User: The target is a putative transcription regulator from Photobacterium.

Target sequence: MVDMTSRYLFDLMQRYRAKMKTAVGAKALNLNAMHIQCIRYINEVGNCTANLIVQGLDRDKSQISLVIRDMAKRGWIELLPNPEDKRSKLIKLTDEGTELLEKVIQEEAVVAQKMKEGLSHEDIETFDRIVLTMQKNLMK

Starting binder: SVTAEELREAQDRIYETVKSEFPDRVPSASLRLLRRMLDKAPSVLDALIAGMFILNMNGVLDD

Modelled complex:
Amino acid sequence: MVDMTSRYLFDLMQRYRAKMKTAVGAKALNLNAMHIQCIRYINEVGNCTANLIVQGLDRDKSQISLVIRDMAKRGWIELLPNPEDKRSKLIKLTDEGTELLEKVIQEEAVVAQKMKEGLSHEDIETFDRIVLTMQKNLMK
Amino acid sequence: SVTAEELREAQDRIYETVKSEFPDRVPSASLRLLRRMLDKAPSVLDALIAGMFILNMNGVLDD
């Protein structure tokens, strides 16, 4: 019998990726990974600026600038005066931007639950044992 | 059954793997989110899903 384990693992990962892309994109959000990264970072960092996003995400400054402009145009973020530095703007999520972040988190939870449809608690415990055994074997 | 210690070790291993294998792709903010998701994961399966989510969110799975 040809061993299919690595092929099945790869196929599962590719199906997860495709499902997440459809779940986020098909909701007419037109988001890419960089939009989502920025929204999460802005939500987590107080007094956020474009330079903090560039440093925090370790991404190209010009790409971050385009994403910020797009999110501001769409009403997901607002740019506010920065009393500490007149050359920069503070970036905050709007109510609409916060709702967008919540939707992305909800879609992750939906996909995770869909992956577990038809699995019992016992199935999940068995899966855990199998994965831990396989990891242990690869460390020998 | 997987023990609470084995689950914690799996959670920590997933965290350290993401941190060490993708240092240029997964920024500190994403690692903090991953830590929180892993701390709440009730199973190794849920911990793996959290890892996949973080990698996907940072474009790693697009390669």
């Amino acid at each position: 019998m040809v061993d299919m384990t690595s092929r099945y693992l790869f196929d599962l990962m590719q199906r997860y990726r495709a499902k997440m892309k459809t779940a986020v994109g098909a909701k007419a959000l037109n988001l890419n990974a960089m939009h989502i990264q920025c929204i999460r970072y802005i939500n987590e960092v107080g007094n956020c600026t474009a330079n903090l996003i560039v440093q925090g995400l370790d991404r190209d400054k010009s790409q971050i600038s385009l994403v910020i402009r797009d999110m501001a145009k769409r009403g997901w973020i607002e740019l506010l005066p920065n009393p500490e530095d007149k050359r920069s703007k503070l970036i905050k999520l709007t109510d609409e931007g916060t709702e967008l972040l919540e939707k992305v988190i909800q879609e992750e939870a939906v996909v995770a639950q869909k992956m577990k449809e038809g699995l019992s608690h016992e199935d999940i415990e068995t899966f855990d044992r199998i994965v831990l055994t396989m990891q242990k074997n690869l460390m020998k | 059954s997987v023990t609470a210690e084995e689950l914690r070790e799996a959670q920590d291993r997933i965290y350290e793997t993401v941190k060490s294998e993708f240092p240029d792709r997964v920024p500190s903010a994403s690692l903090r989110l991953l830590r929180r998701m892993l701390d709440k994961a009730p199973s190794v399966l849920d911990a793996l899903i959290a890892g996949m989510f973080i990698l996907n969110m940072n474009g790693v799975l697009d390669d």

All structures and effects on binding here are computed, not measured. In the first trial, do A10L, M52L and M57E tend to improve or spoil binding?

Reply: They are predicted to improve it greatly, and this design becomes the incumbent. In binder helix 3, Met57 rests against target Ile36 and Arg40, whereas Glu57 forms a salt bridge with that arginine. Leu52 keeps target Tyr16 and trades Met115 for Met13. In helix 1, Leu10 packs against target Leu132, which alanine hardly reaches. Charge pairing and fuller hydrophobic contact may both help, but their shares cannot be separated.

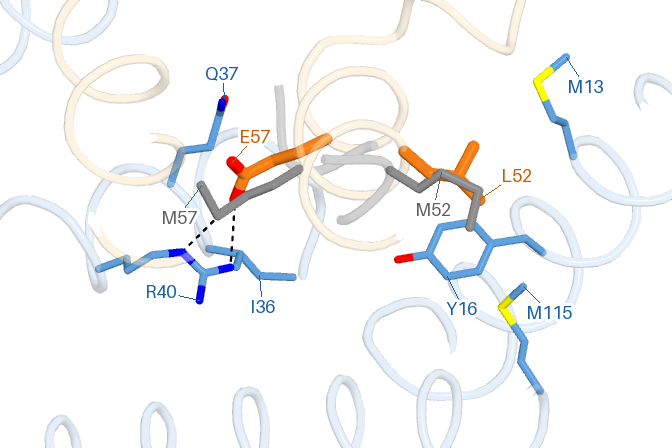
M57E and M52L by target Met13, Tyr16, Arg40 and Met115, with old side chains gray, new ones orange and target residues blue. These views use one predicted model apiece and draw its polar contacts as dashes; only those that persist from model to model count as bonds in the text.

User: Relative to the incumbent, would L10F and N56D raise or lower binding?

Reply: Neither; predicted binding is about the same, so the incumbent stays. Phe10 extends beyond target Leu132 to Val131 and Gln135, while Asp56 in helix 3 largely loses asparagine's contact with target Tyr16. A gain and a loss may cancel.

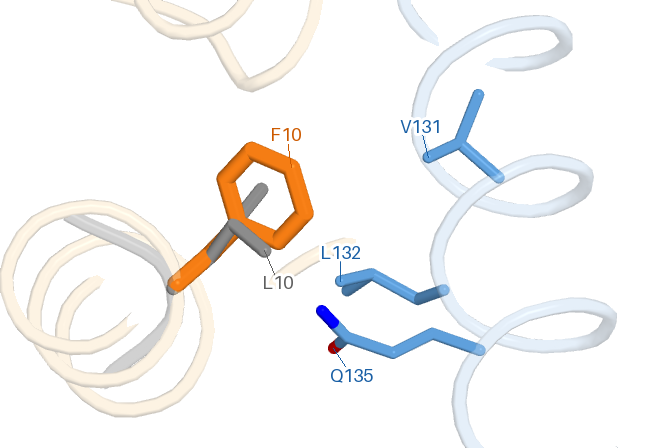
L10F beside target Val131, Leu132 and Gln135.

User: Would E6D, A29S and F53W make the binder better?

Reply: Probably not; it looks far worse, with no reliably modelled complex. In the incumbent, Glu6 pairs with target Lys136, Ala29 in helix 2 fits against target Tyr41 and Gly56, and Phe53 in helix 3 meets target Met20 and Glu108. Aspartate may fall short, or the larger serine and tryptophan may crowd their sites.

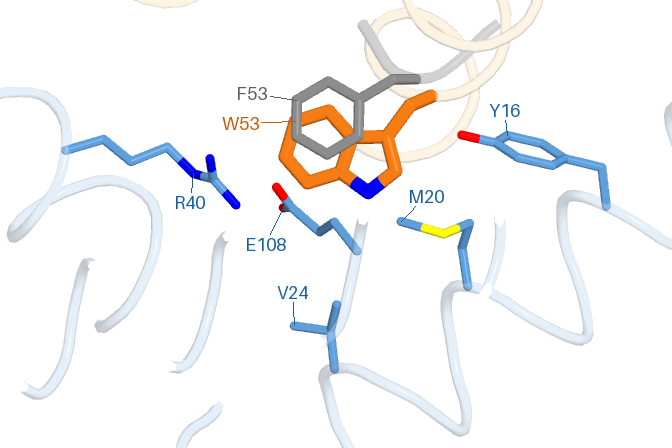
F53W among target Tyr16, Met20, Arg40 and Glu108.

User: Do L33Y, F53Y and E57R tend to improve or spoil binding?

Reply: They are predicted to spoil it badly. Tyr33 in helix 2 keeps leucine's contact with target Arg40, and Tyr53 retains its packing while adding hydrogen bonds to target Arg40 and Glu108. Arg57 switches the salt bridge from target Arg40 to Glu108. A positive charge near Arg40, or burial of a hydroxyl, may cost more than the new bonds repay.

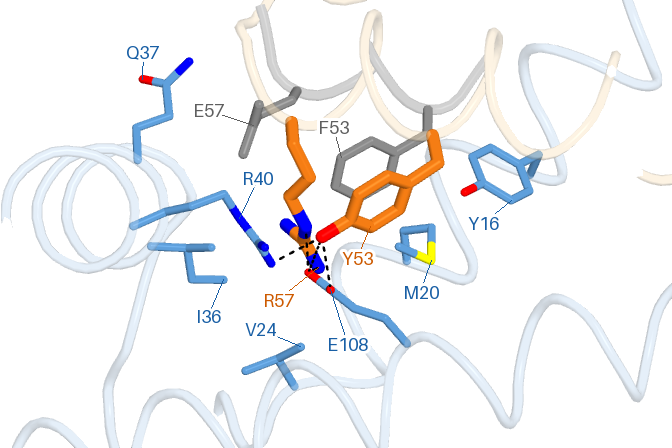
F53Y and E57R near target Met20, Ile36, Arg40 and Glu108.

User: Would S1D, E6Q and D46Q be expected to raise or lower binding?

Reply: Lower it sharply, most likely; the binder finds no convincing placement. The glutamines remove the charges that pair binder Glu6 with target Lys136 and binder Asp46, in helix 3, with target Lys116. The binder's N-terminal Asp1 might also repel target Glu125, which serine only grazes.

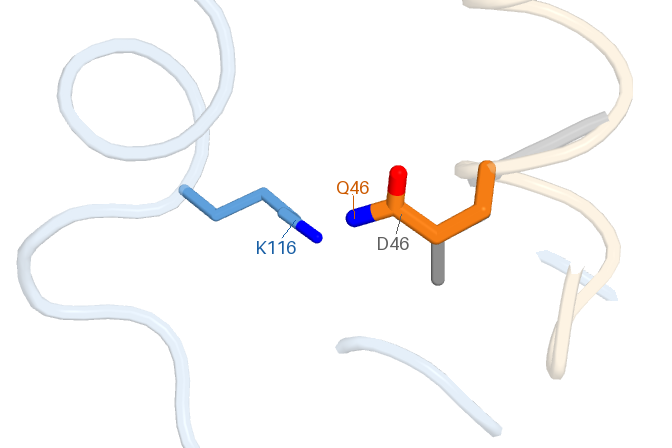
D46Q near target Lys116, with the variant overlaid on the incumbent's pose.

User: Would S1Q and R36K make the binder better?

Reply: Probably not; it looks unchanged, and neither is kept. Gln1 gains a backbone hydrogen bond with target Arg129. Lys36 in helix 2 loses arginine's packing against target Glu44 but preserves the salt bridge, suggesting that either positive side chain serves.

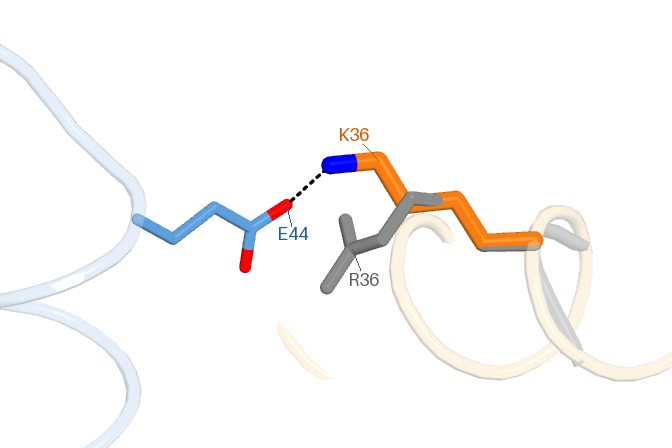
R36K beside target Glu44.

User: Do L52A, F53V and N56L tend to improve or spoil binding?

Reply: They are expected to spoil it severely, leaving no trustworthy pose. These helix 3 positions cover target Met13, Tyr16, Met20 and Glu108 in the incumbent. Shrinking Leu52 and Phe53 plausibly leaves gaps over this largely hydrophobic patch that Leu56 cannot fill.

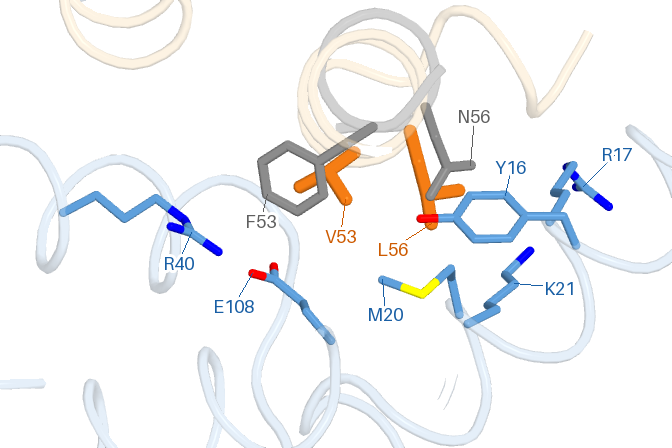
F53V and N56L near target Tyr16, Met20 and Glu108.

User: Against the incumbent, would V44Y and I49Y raise or lower binding?

Reply: Lower it greatly, according to the prediction, which cannot place the binder with confidence. At the start of helix 3, Val44 sits against target Asp128 and Val131, with a backbone hydrogen bond to the aspartate. Ile49 lies against target Met115 and Lys116. Tyrosine may be too bulky for either site.

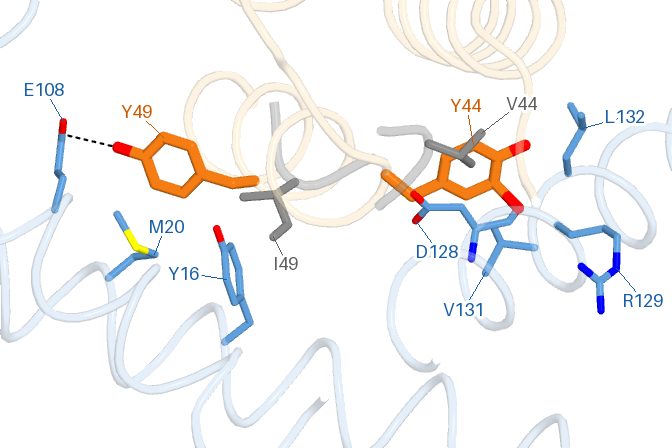
V44Y and I49Y with target Tyr16, Glu108, Asp128 and Val131.

User: Would L10F and I14L make the binder better?

Reply: Probably, yes; predicted binding improves, and both enter the incumbent. Phe10 again adds target Val131 and Gln135 to leucine's contact with Leu132, and binder Arg13 gains a hydrogen bond to Gln135. Position 14 in helix 1 has no consistent target contact before or after. The broader ring is a plausible cause, perhaps masked earlier by N56D, but Leu14 could help indirectly.

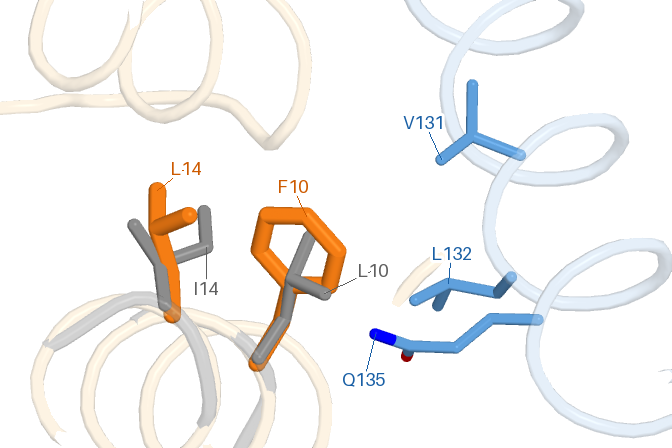
L10F and I14L with target Val131, Leu132 and Gln135.

User: Do A29V, S43E and L52Q tend to improve or spoil binding?

Reply: They are predicted to spoil it heavily, and the pose becomes uncertain. Valine may crowd the spot where binder Ala29 bonds backbone to backbone with target Gly56. Glu43, in the loop before helix 3, brings negative charge near target Asp128, which serine just brushes. Gln52 makes leucine's contact with target Met13 and Tyr16 polar. Any of these could be responsible.

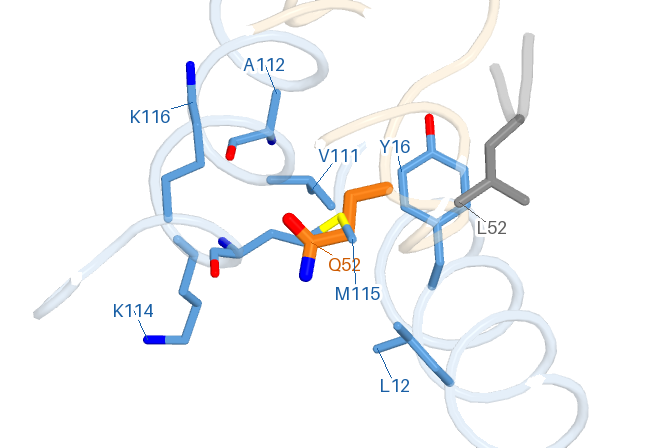
L52Q overlaid on the incumbent's pose, near target Tyr16, Ala112 and Met115.

User: Would P27F, N56R and L61Q be expected to raise or lower binding?

Reply: Lower it substantially, most likely, with no dependable complex to inspect. In the incumbent's loops, Pro27 touches target Leu57 and Leu61 lies along target Arg17, while Asn56 in helix 3 meets target Tyr16. Losing leucine's packing, adding positive charge near Arg17 or reshaping the proline loop might each hurt.

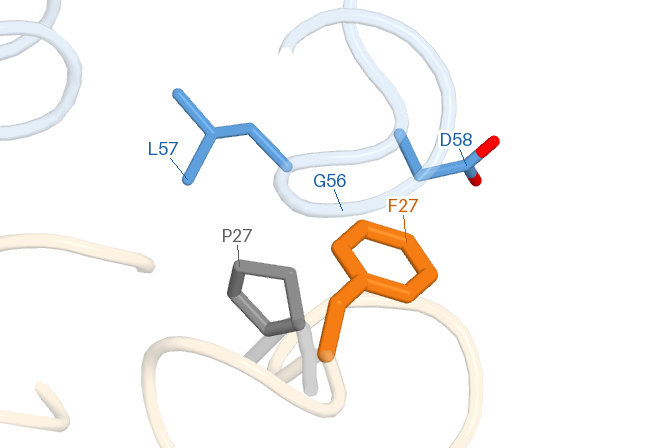
P27F near target Gly56, Leu57 and Asp58.

User: Would L33F, I49T and L52G make the binder better?

Reply: Probably not; it looks much worse, and no clear binding mode emerges. Thr49 offers less hydrophobic surface to target Met115. Gly52 removes the side chain facing target Met13 and Tyr16 and may loosen helix 3. The effect of Phe33, where leucine meets target Arg40, is unresolved.

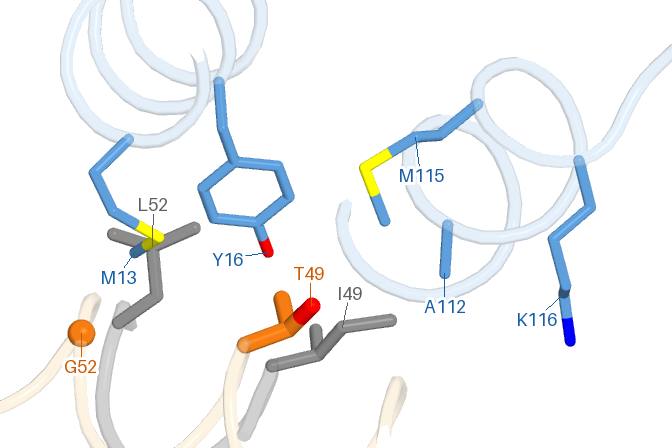
I49T and L52G near target Met13, Tyr16, Met115 and Lys116.

User: Do V18I, P27S and L61F tend to improve or spoil binding?

Reply: They tend to spoil it in the prediction. Phe61 moves to target Met13, giving up leucine's packing against Arg17 and backbone hydrogen bond to Gln14. Ser27 keeps target Leu57 and adds Asp58, but lacks proline's rigidity. Position 18 in helix 1 makes no lasting target contact either way, so the loop replacements seem the likelier causes.

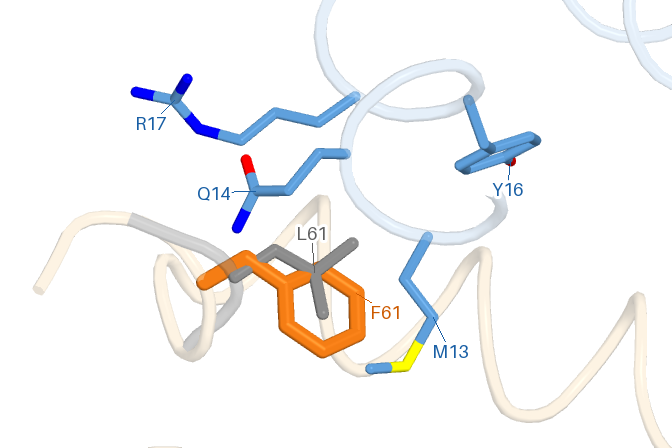
L61F among target Met13, Gln14, Tyr16 and Arg17.

User: Relative to the incumbent, would D46N and N56Y raise or lower binding?

Reply: Lower it, the prediction suggests. Asn46 turns the salt bridge with target Lys116 into a hydrogen bond. Tyr56 spreads from target Tyr16 onto Arg17, Met20 and Lys21. Either that extra surface fails to offset the lost charge pair, or the ring itself fits poorly.

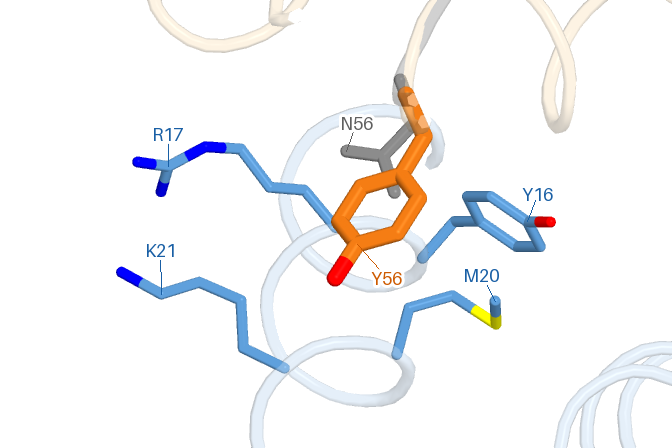
N56Y beside target Tyr16, Arg17, Met20 and Lys21.

User: Would L33Y and R36K make the binder better?

Reply: Probably not; it looks unchanged, so the incumbent stands. Tyr33 keeps target Arg40 and also reaches Glu44. Lys36 preserves its salt bridge to Glu44, although binder Arg32 loses its own. This tolerance suggests that the earlier drop with L33Y owes more to F53Y or E57R.

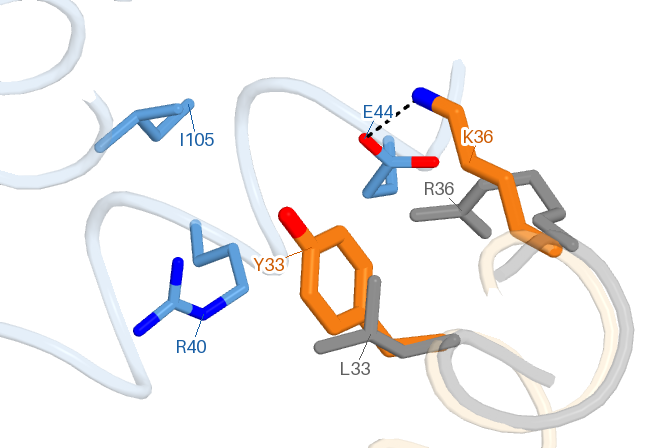
L33Y and R36K near target Arg40, Glu44 and Ile105.

User: Do F53H and E57Q tend to improve or spoil binding?

Reply: They are predicted to spoil it greatly. His53 gains a hydrogen bond to target Tyr16 but loses phenylalanine's contact with Met20. Neutral Gln57 loses the salt bridge with target Arg40 and only skims the surface. The new bond seems a poor trade, though neither replacement is tested alone.

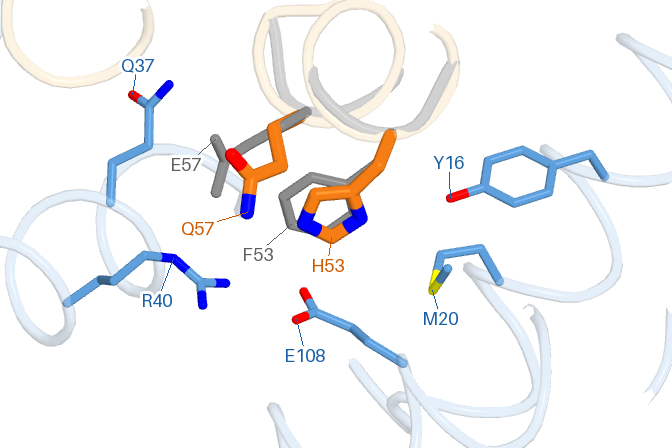
F53H and E57Q near target Tyr16, Met20, Gln37 and Arg40.

User: Which design is best overall?

Reply: The one carrying A10F, I14L, M52L and M57E relative to the start. It is predicted to bind far better than the starting binder, with a confidently modelled interface.

Final sequence: SVTAEELREFQDRLYETVKSEFPDRVPSASLRLLRRMLDKAPSVLDALIAGLFILNENGVLDD

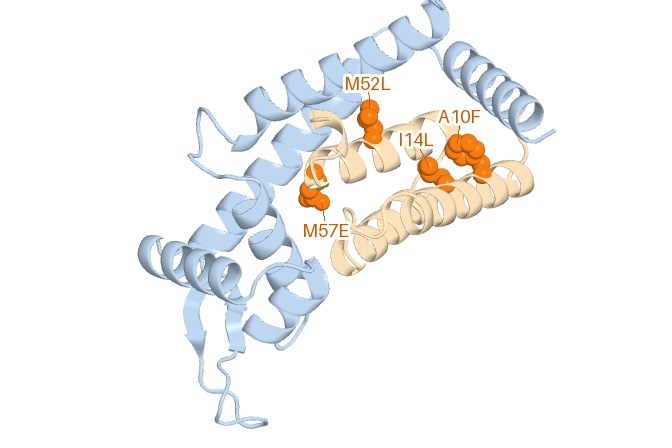
The final complex, with the target pale blue, the binder pale orange and side chains that differ from the start as orange spheres.

User: What does this target want from a binder?

Reply: The predictions favor a hydrophobic face on binder helix 3: compact Val44 by target Val131, Ile49 on Met115, Leu52 on Met13 and Tyr16, and Phe53 on Met20. Binder Leu45 and Leu48 also cover target Phe127, though no trial varies them. Helix 1 does best with a large hydrophobic residue at position 10, facing target Leu132.

Around that face, they favor complementary charges: binder Glu57 for target Arg40, binder Asp46 for target Lys116, and arginine or lysine at binder position 36 for target Glu44. They also support keeping the binder's Pro27, small Ala29 and Leu61.

They argue against shrinking the hydrophobic face or making it polar, crowding it with larger rings, and neutralizing or reversing those acidic residues. Because every trial combines replacements, each preference is an inference.